Student: What does the starting design look like on its target? It is a 69-residue minibinder against NADH-quinone oxidoreductase subunit C from Euryarchaeota.

Target sequence: MEAMTPEEIVDAFKRKFDADVLDIYAQRKKAGIRGETKRAWVRIALPRFRDAVRFLCTLQDHPHLSVISGQDLGKEVELIYHFSIFYGRKLEEVEVMIAVRLPKEDLVVPTITDMIPGAVVHEREQQDMLGVKVEGIPDPRRIFLPDDFPEGLYPLRLDKTGIPDEHKIVRKAPYPEEK

Starting binder: QKYFFILDEEFSPRGDIIERMIEFEWEDGKIYLFVKVISDDEEIIRNILKKVKEIKEEYKNVKIFLFIH

Tutor: Every binding verdict here rests on predicted structures, so poses and outcomes alike are computed, not measured. The binder's second strand pairs with the backbone of target His167 and Ile169. On its third strand, Phe34 lies against target Glu125, Met129 and Phe144, while Lys36 forms a salt bridge with that glutamate. Each trial alters the incumbent, the best binder so far.

Student: Does the binder attach better after p.Gly15Gln, p.Leu33Trp and p.Glu58Gln?

Tutor: No, it is predicted to attach less well. In the incumbent, the loop backbone at Gly15 hydrogen-bonds to target Arg39, Leu33 grazes target Phe144, and helical Glu58 pairs with target Arg171. Removing that charge may hurt, but the variant has no reliable pose, so the cause is unclear.

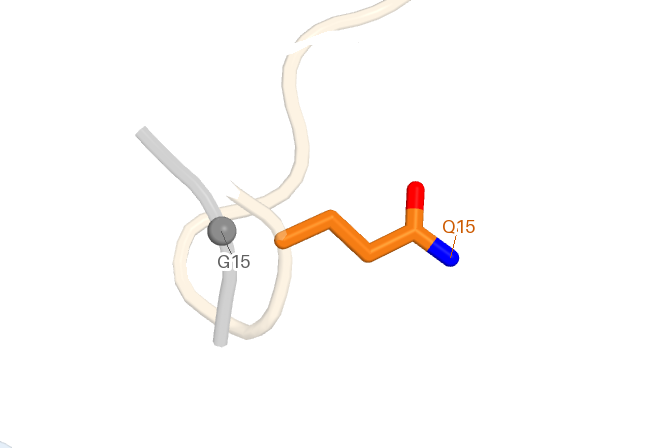
The p.Gly15Gln site, with no target residue near enough to draw; close-ups show old side chains gray, new ones orange and target residues blue. In every panel, a dashed line is a polar contact in that particular model; the text follows the consensus of the predictions, so the two can differ.

Student: Would I regret ordering p.Glu9Asp, p.Pro13Ala and p.Glu27Leu?

Tutor: Probably; predicted binding gets worse. Binder Glu9, on the first strand, and Pro13, in a loop, have no consistent target contact, and loop residue Glu27 only brushes target His167. The variant cannot be placed with confidence, and these contacts don't explain why.

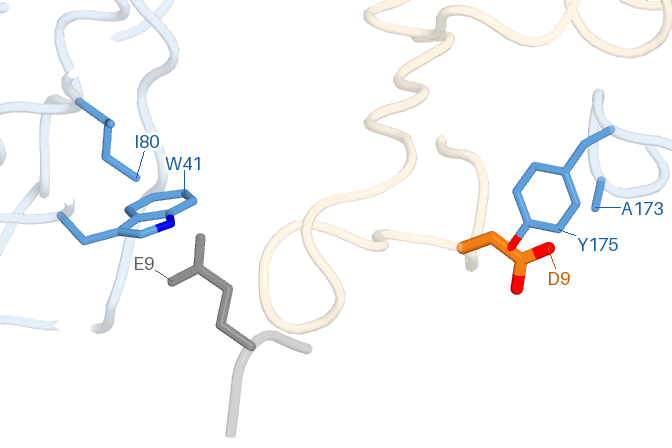
The p.Glu9Asp site, with the variant laid onto the earlier pose, near target Trp41, Ile80, Ala173 and Tyr175.

Student: Does p.Phe67Trp damage binding?

Tutor: It doesn't; modelled binding is stable. On the binder's fourth strand, Phe67 touches target Val67 and His122. The larger indole keeps His122 and trades Val67 for target Phe144, apparently an even exchange. The incumbent stays.

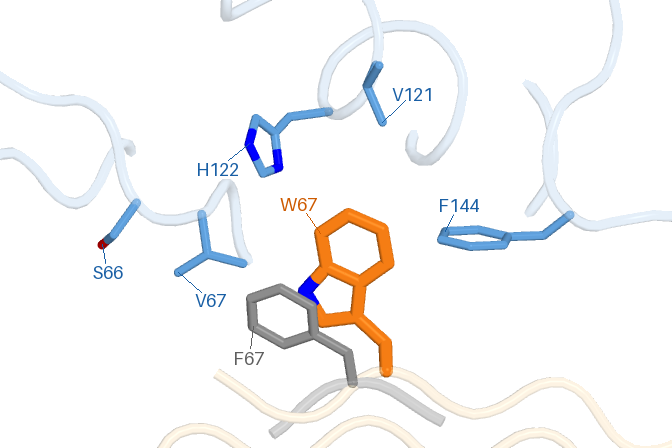
The p.Phe67Trp site beside target Ser66, Val67, Val121, His122 and Phe144.

Student: Could p.Phe34Tyr cost the binder some grip?

Tutor: No, the predicted grip tightens greatly. The ring still rests against target Glu125, Met129 and Phe144, but now also hydrogen-bonds to Glu125 and reaches target Leu156. Tyrosine probably suits this spot by offering a hydroxyl to the carboxylate while covering its greasy neighbours. Binder Arg20 also gains a hydrogen bond to target Gln71. This becomes the incumbent.

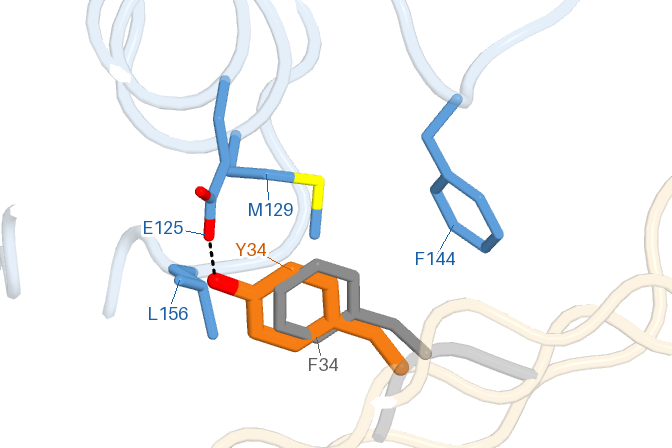
The p.Phe34Tyr site among target Glu125, Met129, Phe144 and Leu156.

Student: Would p.Tyr59Glu strengthen the grip?

Tutor: No, computed binding stays roughly where it was. This binder loop position gives up a hydrogen bond to target Arg171 and hardly reaches it, despite the complementary charge. A new salt bridge from binder Asp40 to target Lys29 may compensate. The substitution is set aside.

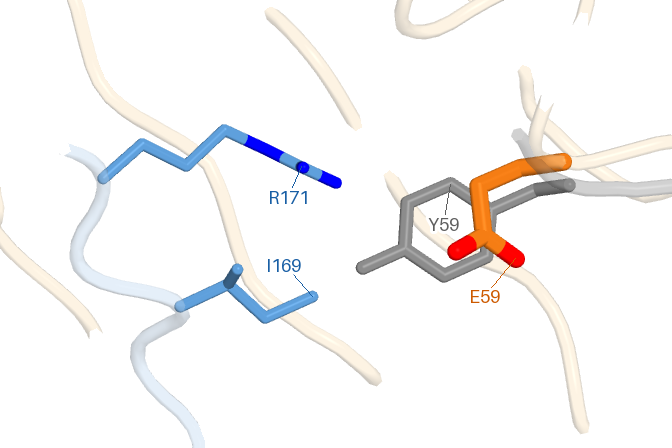
The p.Tyr59Glu site near target Ile169 and Arg171.

Student: After p.Phe65Pro, does the binder attach better?

Tutor: No, it is expected to attach less well. Fourth-strand Phe65 lies against target Glu125 and Phe144; proline keeps only the latter, and the binder shifts. Proline lacks both the aromatic face and a backbone NH, so it may unsettle the strand too.

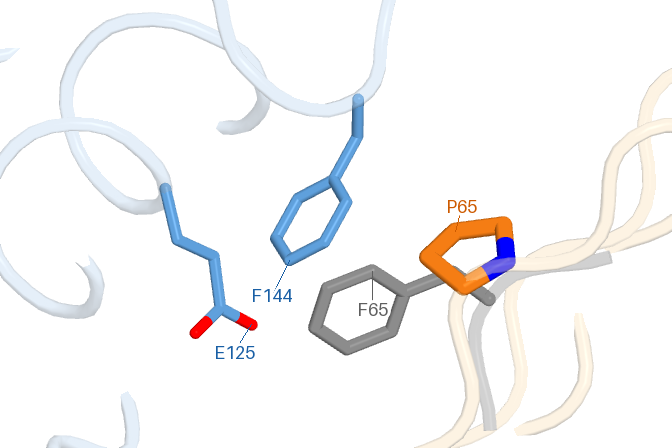
The p.Phe65Pro site beside target Glu125 and Phe144.

Student: Is p.Tyr34Ile something I'd regret ordering?

Tutor: Probably; predicted binding gets far worse. Isoleucine touches target Met129 and Pro155 in an altered pose, losing target Glu125, Phe144 and Leu156. Hydrophobicity alone seems a poor replacement for a long ring with a polar tip.

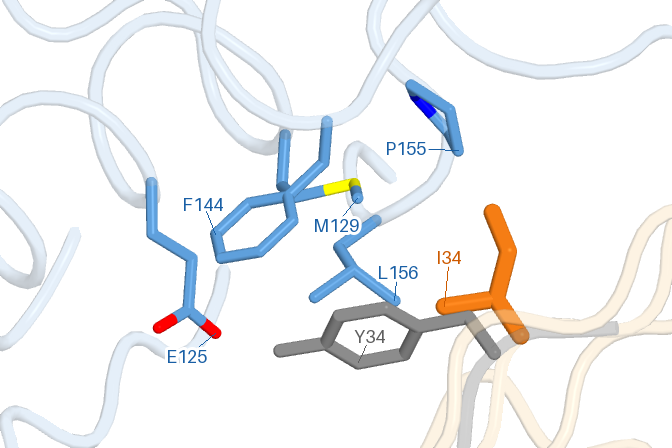
The p.Tyr34Ile site among target Glu125, Met129, Phe144, Pro155 and Leu156.

Student: Assess whether p.Leu33Tyr, p.Tyr34Lys and p.Glu58Gln damage binding.

Tutor: They do; modelled binding suffers badly, and no trustworthy pose emerges. Binder Leu33 only skims target Phe144, but Tyr34 bonds to target Glu125 and Glu58 to target Arg171. Lysine could in principle pair with Glu125, yet offers no ring for packing. The blame cannot be divided among the three.

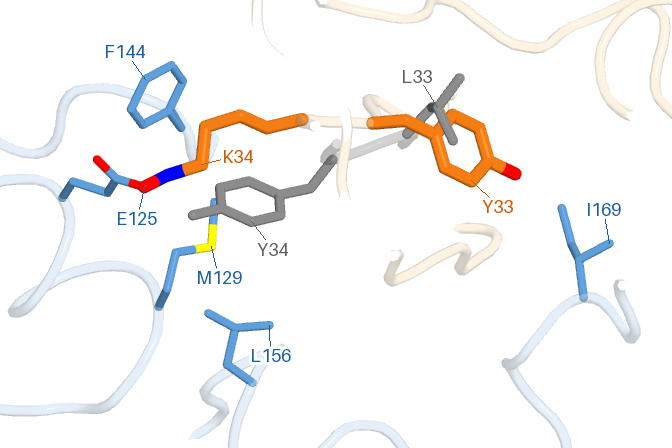
The p.Tyr34Lys and p.Leu33Tyr sites with target Glu125, Met129, Phe144, Leu156 and Ile169.

Student: Could p.Lys51Tyr loosen the grip?

Tutor: No, the predicted grip stays as before. On the binder's helix, Lys51 touches target Pro174. Tyrosine keeps that contact and adds target Arg171 without evident benefit, so the incumbent stands.

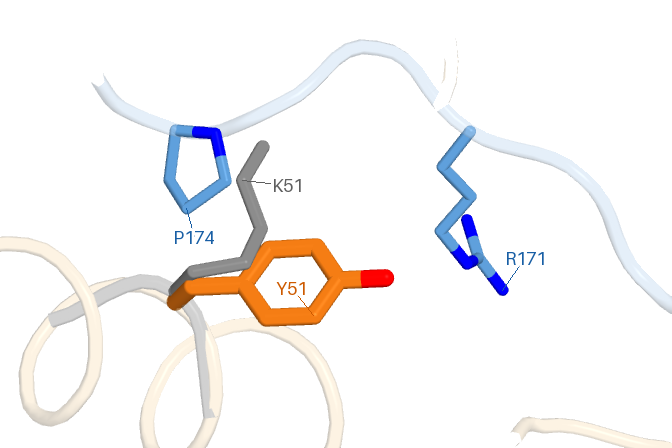
The p.Lys51Tyr site beside target Arg171 and Pro174.

Student: Would p.Tyr34Val strengthen binding?

Tutor: No, it sharply weakens the computed grip and leaves the pose uncertain. Valine cannot supply tyrosine's hydrogen bond to target Glu125 and is probably too short to span target Met129, Phe144 and Leu156.

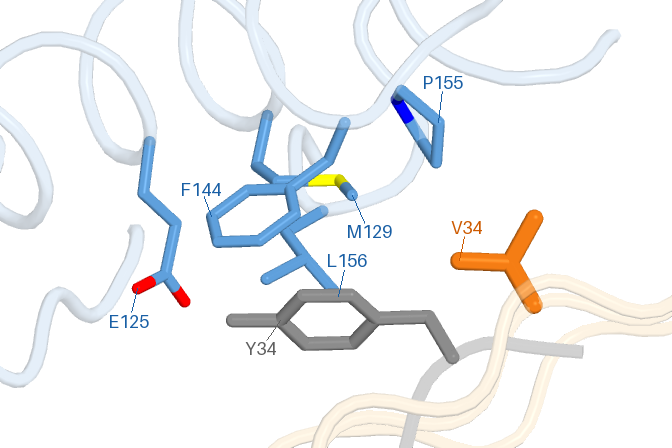
The p.Tyr34Val site with target Glu125, Met129, Phe144, Pro155 and Leu156.

Student: Does the binder attach better with p.Phe5Tyr, p.Ile18Tyr and p.Tyr59Glu?

Tutor: Yes, it is predicted to attach better, and all three enter the incumbent. Second-strand Ile18 only grazes target Trp41, Ser69 and His82, whereas tyrosine settles against target Ser69 and Gly70 and hydrogen-bonds to the Gly70 backbone. Binder Glu59 now forms a salt bridge with target Arg171, and position 5 has no steady contact either way. Tyr18 is a plausible contributor, since p.Tyr59Glu alone changes little, but it is not isolated.

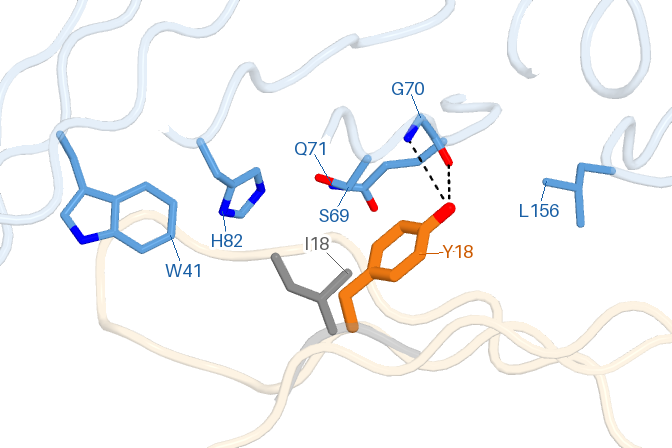
The p.Ile18Tyr site near target Trp41, Ser69, Gly70 and His82.

Student: Would I regret p.Tyr3Phe, p.Glu25Tyr and p.Asp40Pro?

Tutor: Probably; expected binding gets far worse. Binder positions 3 and 25 both add packing against target Ile169, but proline at loop position 40 forfeits salt bridges to target Lys29 and Arg39. That loss may outweigh the gains, though the substitutions aren't tested separately.

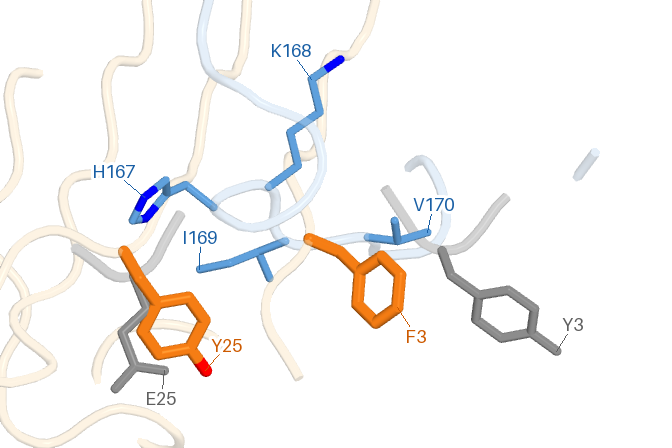
The p.Tyr3Phe and p.Glu25Tyr sites by target His167 through Val170, with the old binder laid onto the new pose.

Student: Do p.Phe11Ile, p.Glu23Leu and p.His69Asn damage binding?

Tutor: They don't; predicted binding improves, and all three are carried forward. First-strand position 11 leaves target Trp41, Ile80 and His82 and just rests on target Gln71. Binder Asn69 hydrogen-bonds to target Ser66, which histidine merely touches. Position 23 loses its backbone pairing with target Ile169 and its salt bridge to target Arg171.

The binder also shifts, so that its first strand pairs with target His167, Ile169 and Arg171 through Phe4 and Ile6. That rearrangement may explain the gain, but no single substitution can claim it.

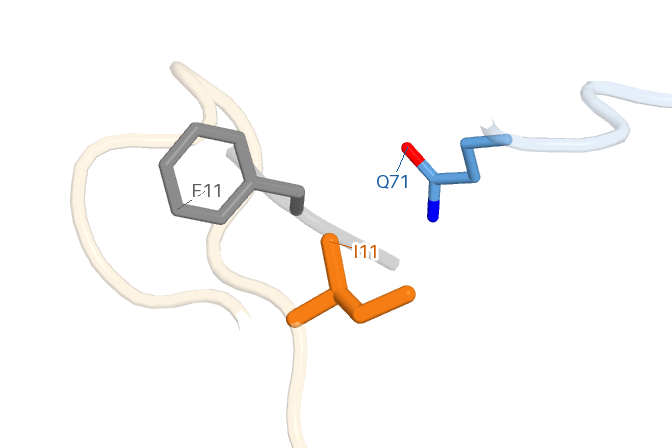
The p.Phe11Ile site by target Gln71, with the old binder laid onto the new pose.

Student: Could p.Phe4Leu cost some grip?

Tutor: Yes, the modelled grip loosens greatly. Besides its backbone pairing, binder Phe4 nestles against target Phe149 and Ile163. Leucine holds no steady contact, and the pose moves, suggesting that the ring anchors the first strand.

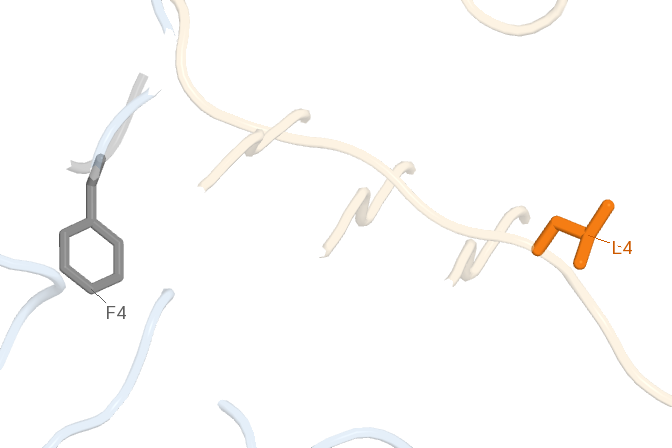
The p.Phe4Leu site, with the old binder laid onto the new pose and no target residue near enough to draw.

Student: Would p.Tyr5Phe, p.Tyr34Phe and p.Asn69His strengthen the grip?

Tutor: No, these reversions greatly weaken predicted binding. The binder loses its hydrogen bonds from position 34 to target Glu125 and from position 69 to target Ser66. Position 5 slides from target Ile169 to Val170, and binder Ile6 loses its backbone pairing. This fits a role for the Tyr34 hydroxyl, though all three may contribute.

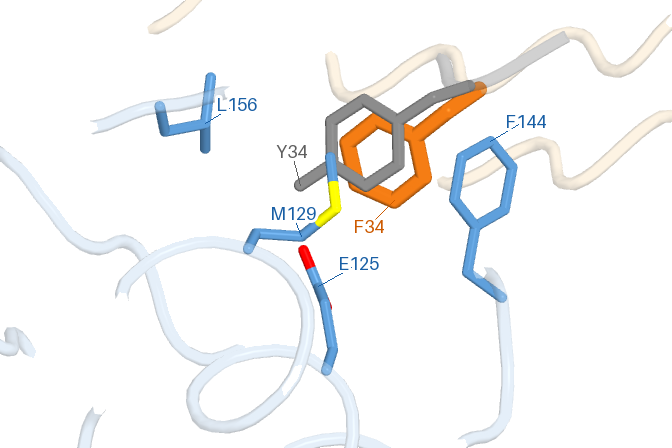
The p.Tyr34Phe site among target Glu125, Met129, Phe144 and Leu156.

Student: After p.Leu7Glu, does the binder attach better?

Tutor: No, it is computed to attach far less well. First-strand Leu7 lies against target Arg171. Glutamate might seem a natural partner for arginine, but it finds no lasting contact; the pose changes and binder Phe4 leaves target Phe149. Nonpolar packing apparently matters more here than opposite charge.

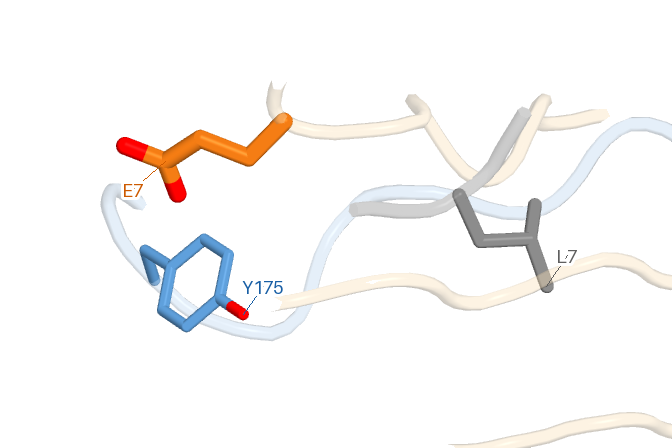
The p.Leu7Glu site near target Tyr175, with the old binder laid onto the new pose.

Student: Would I regret ordering p.Trp26Asn, p.Phe65Tyr and p.Phe67Ser?

Tutor: Probably; predicted binding gets much worse. Second-strand Trp26 covers target Pro146, Asp148, Phe149 and Pro150, which asparagine scarcely reaches. Binder position 67 loses target His122, while Tyr65 gains a hydrogen bond to target Glu125 in a shifted pose. Removing two aromatic side chains plausibly outweighs that bond, though their shares are unknown.

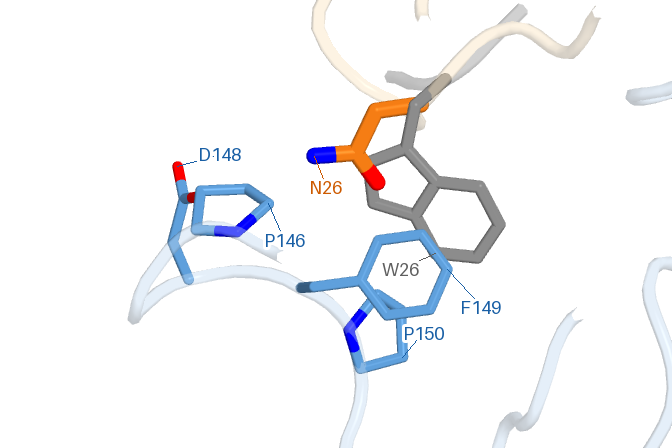
The p.Trp26Asn site by target Pro146, Asp148, Phe149 and Pro150, with the old binder laid onto the new pose.

Student: Which design comes out best overall?

Tutor: The one carrying p.Phe5Tyr, p.Phe11Ile, p.Ile18Tyr, p.Glu23Leu, p.Phe34Tyr, p.Tyr59Glu and p.His69Asn. It has a confidently modelled interface and is predicted to bind far better than the start.

Its sequence: QKYFYILDEEISPRGDIYERMILFEWEDGKIYLYVKVISDDEEIIRNILKKVKEIKEEEKNVKIFLFIN

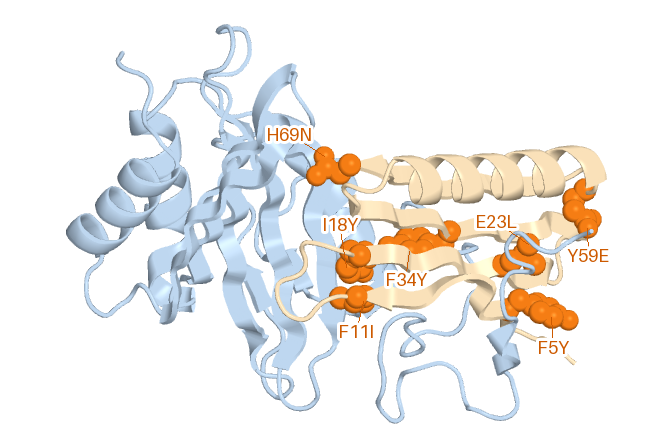
The whole final complex, target pale blue and binder pale orange, with side chains that differ from the start as orange spheres.

Student: So what does this target want from a binder?

Tutor: The predictions most clearly favor tyrosine at binder position 34, with its hydroxyl on target Glu125 and its ring among target Met129, Phe144 and Leu156. They also favor a first strand paired along target His167 to Arg171, with aromatic Phe4 and nonpolar Leu7 on the binder. With less certainty, since the evidence comes from combined substitutions, they favor binder Tyr18 by target Gly70, a broad ring at 26 over target Phe149, an acid at 40 facing target Lys29 and Arg39, and Asn69 by target Ser66.

On the binder, they argue against short branched residues at 34, leucine at 4, glutamate at 7 and proline at 65, while extra bulk at 51 or 67 brings no predicted gain.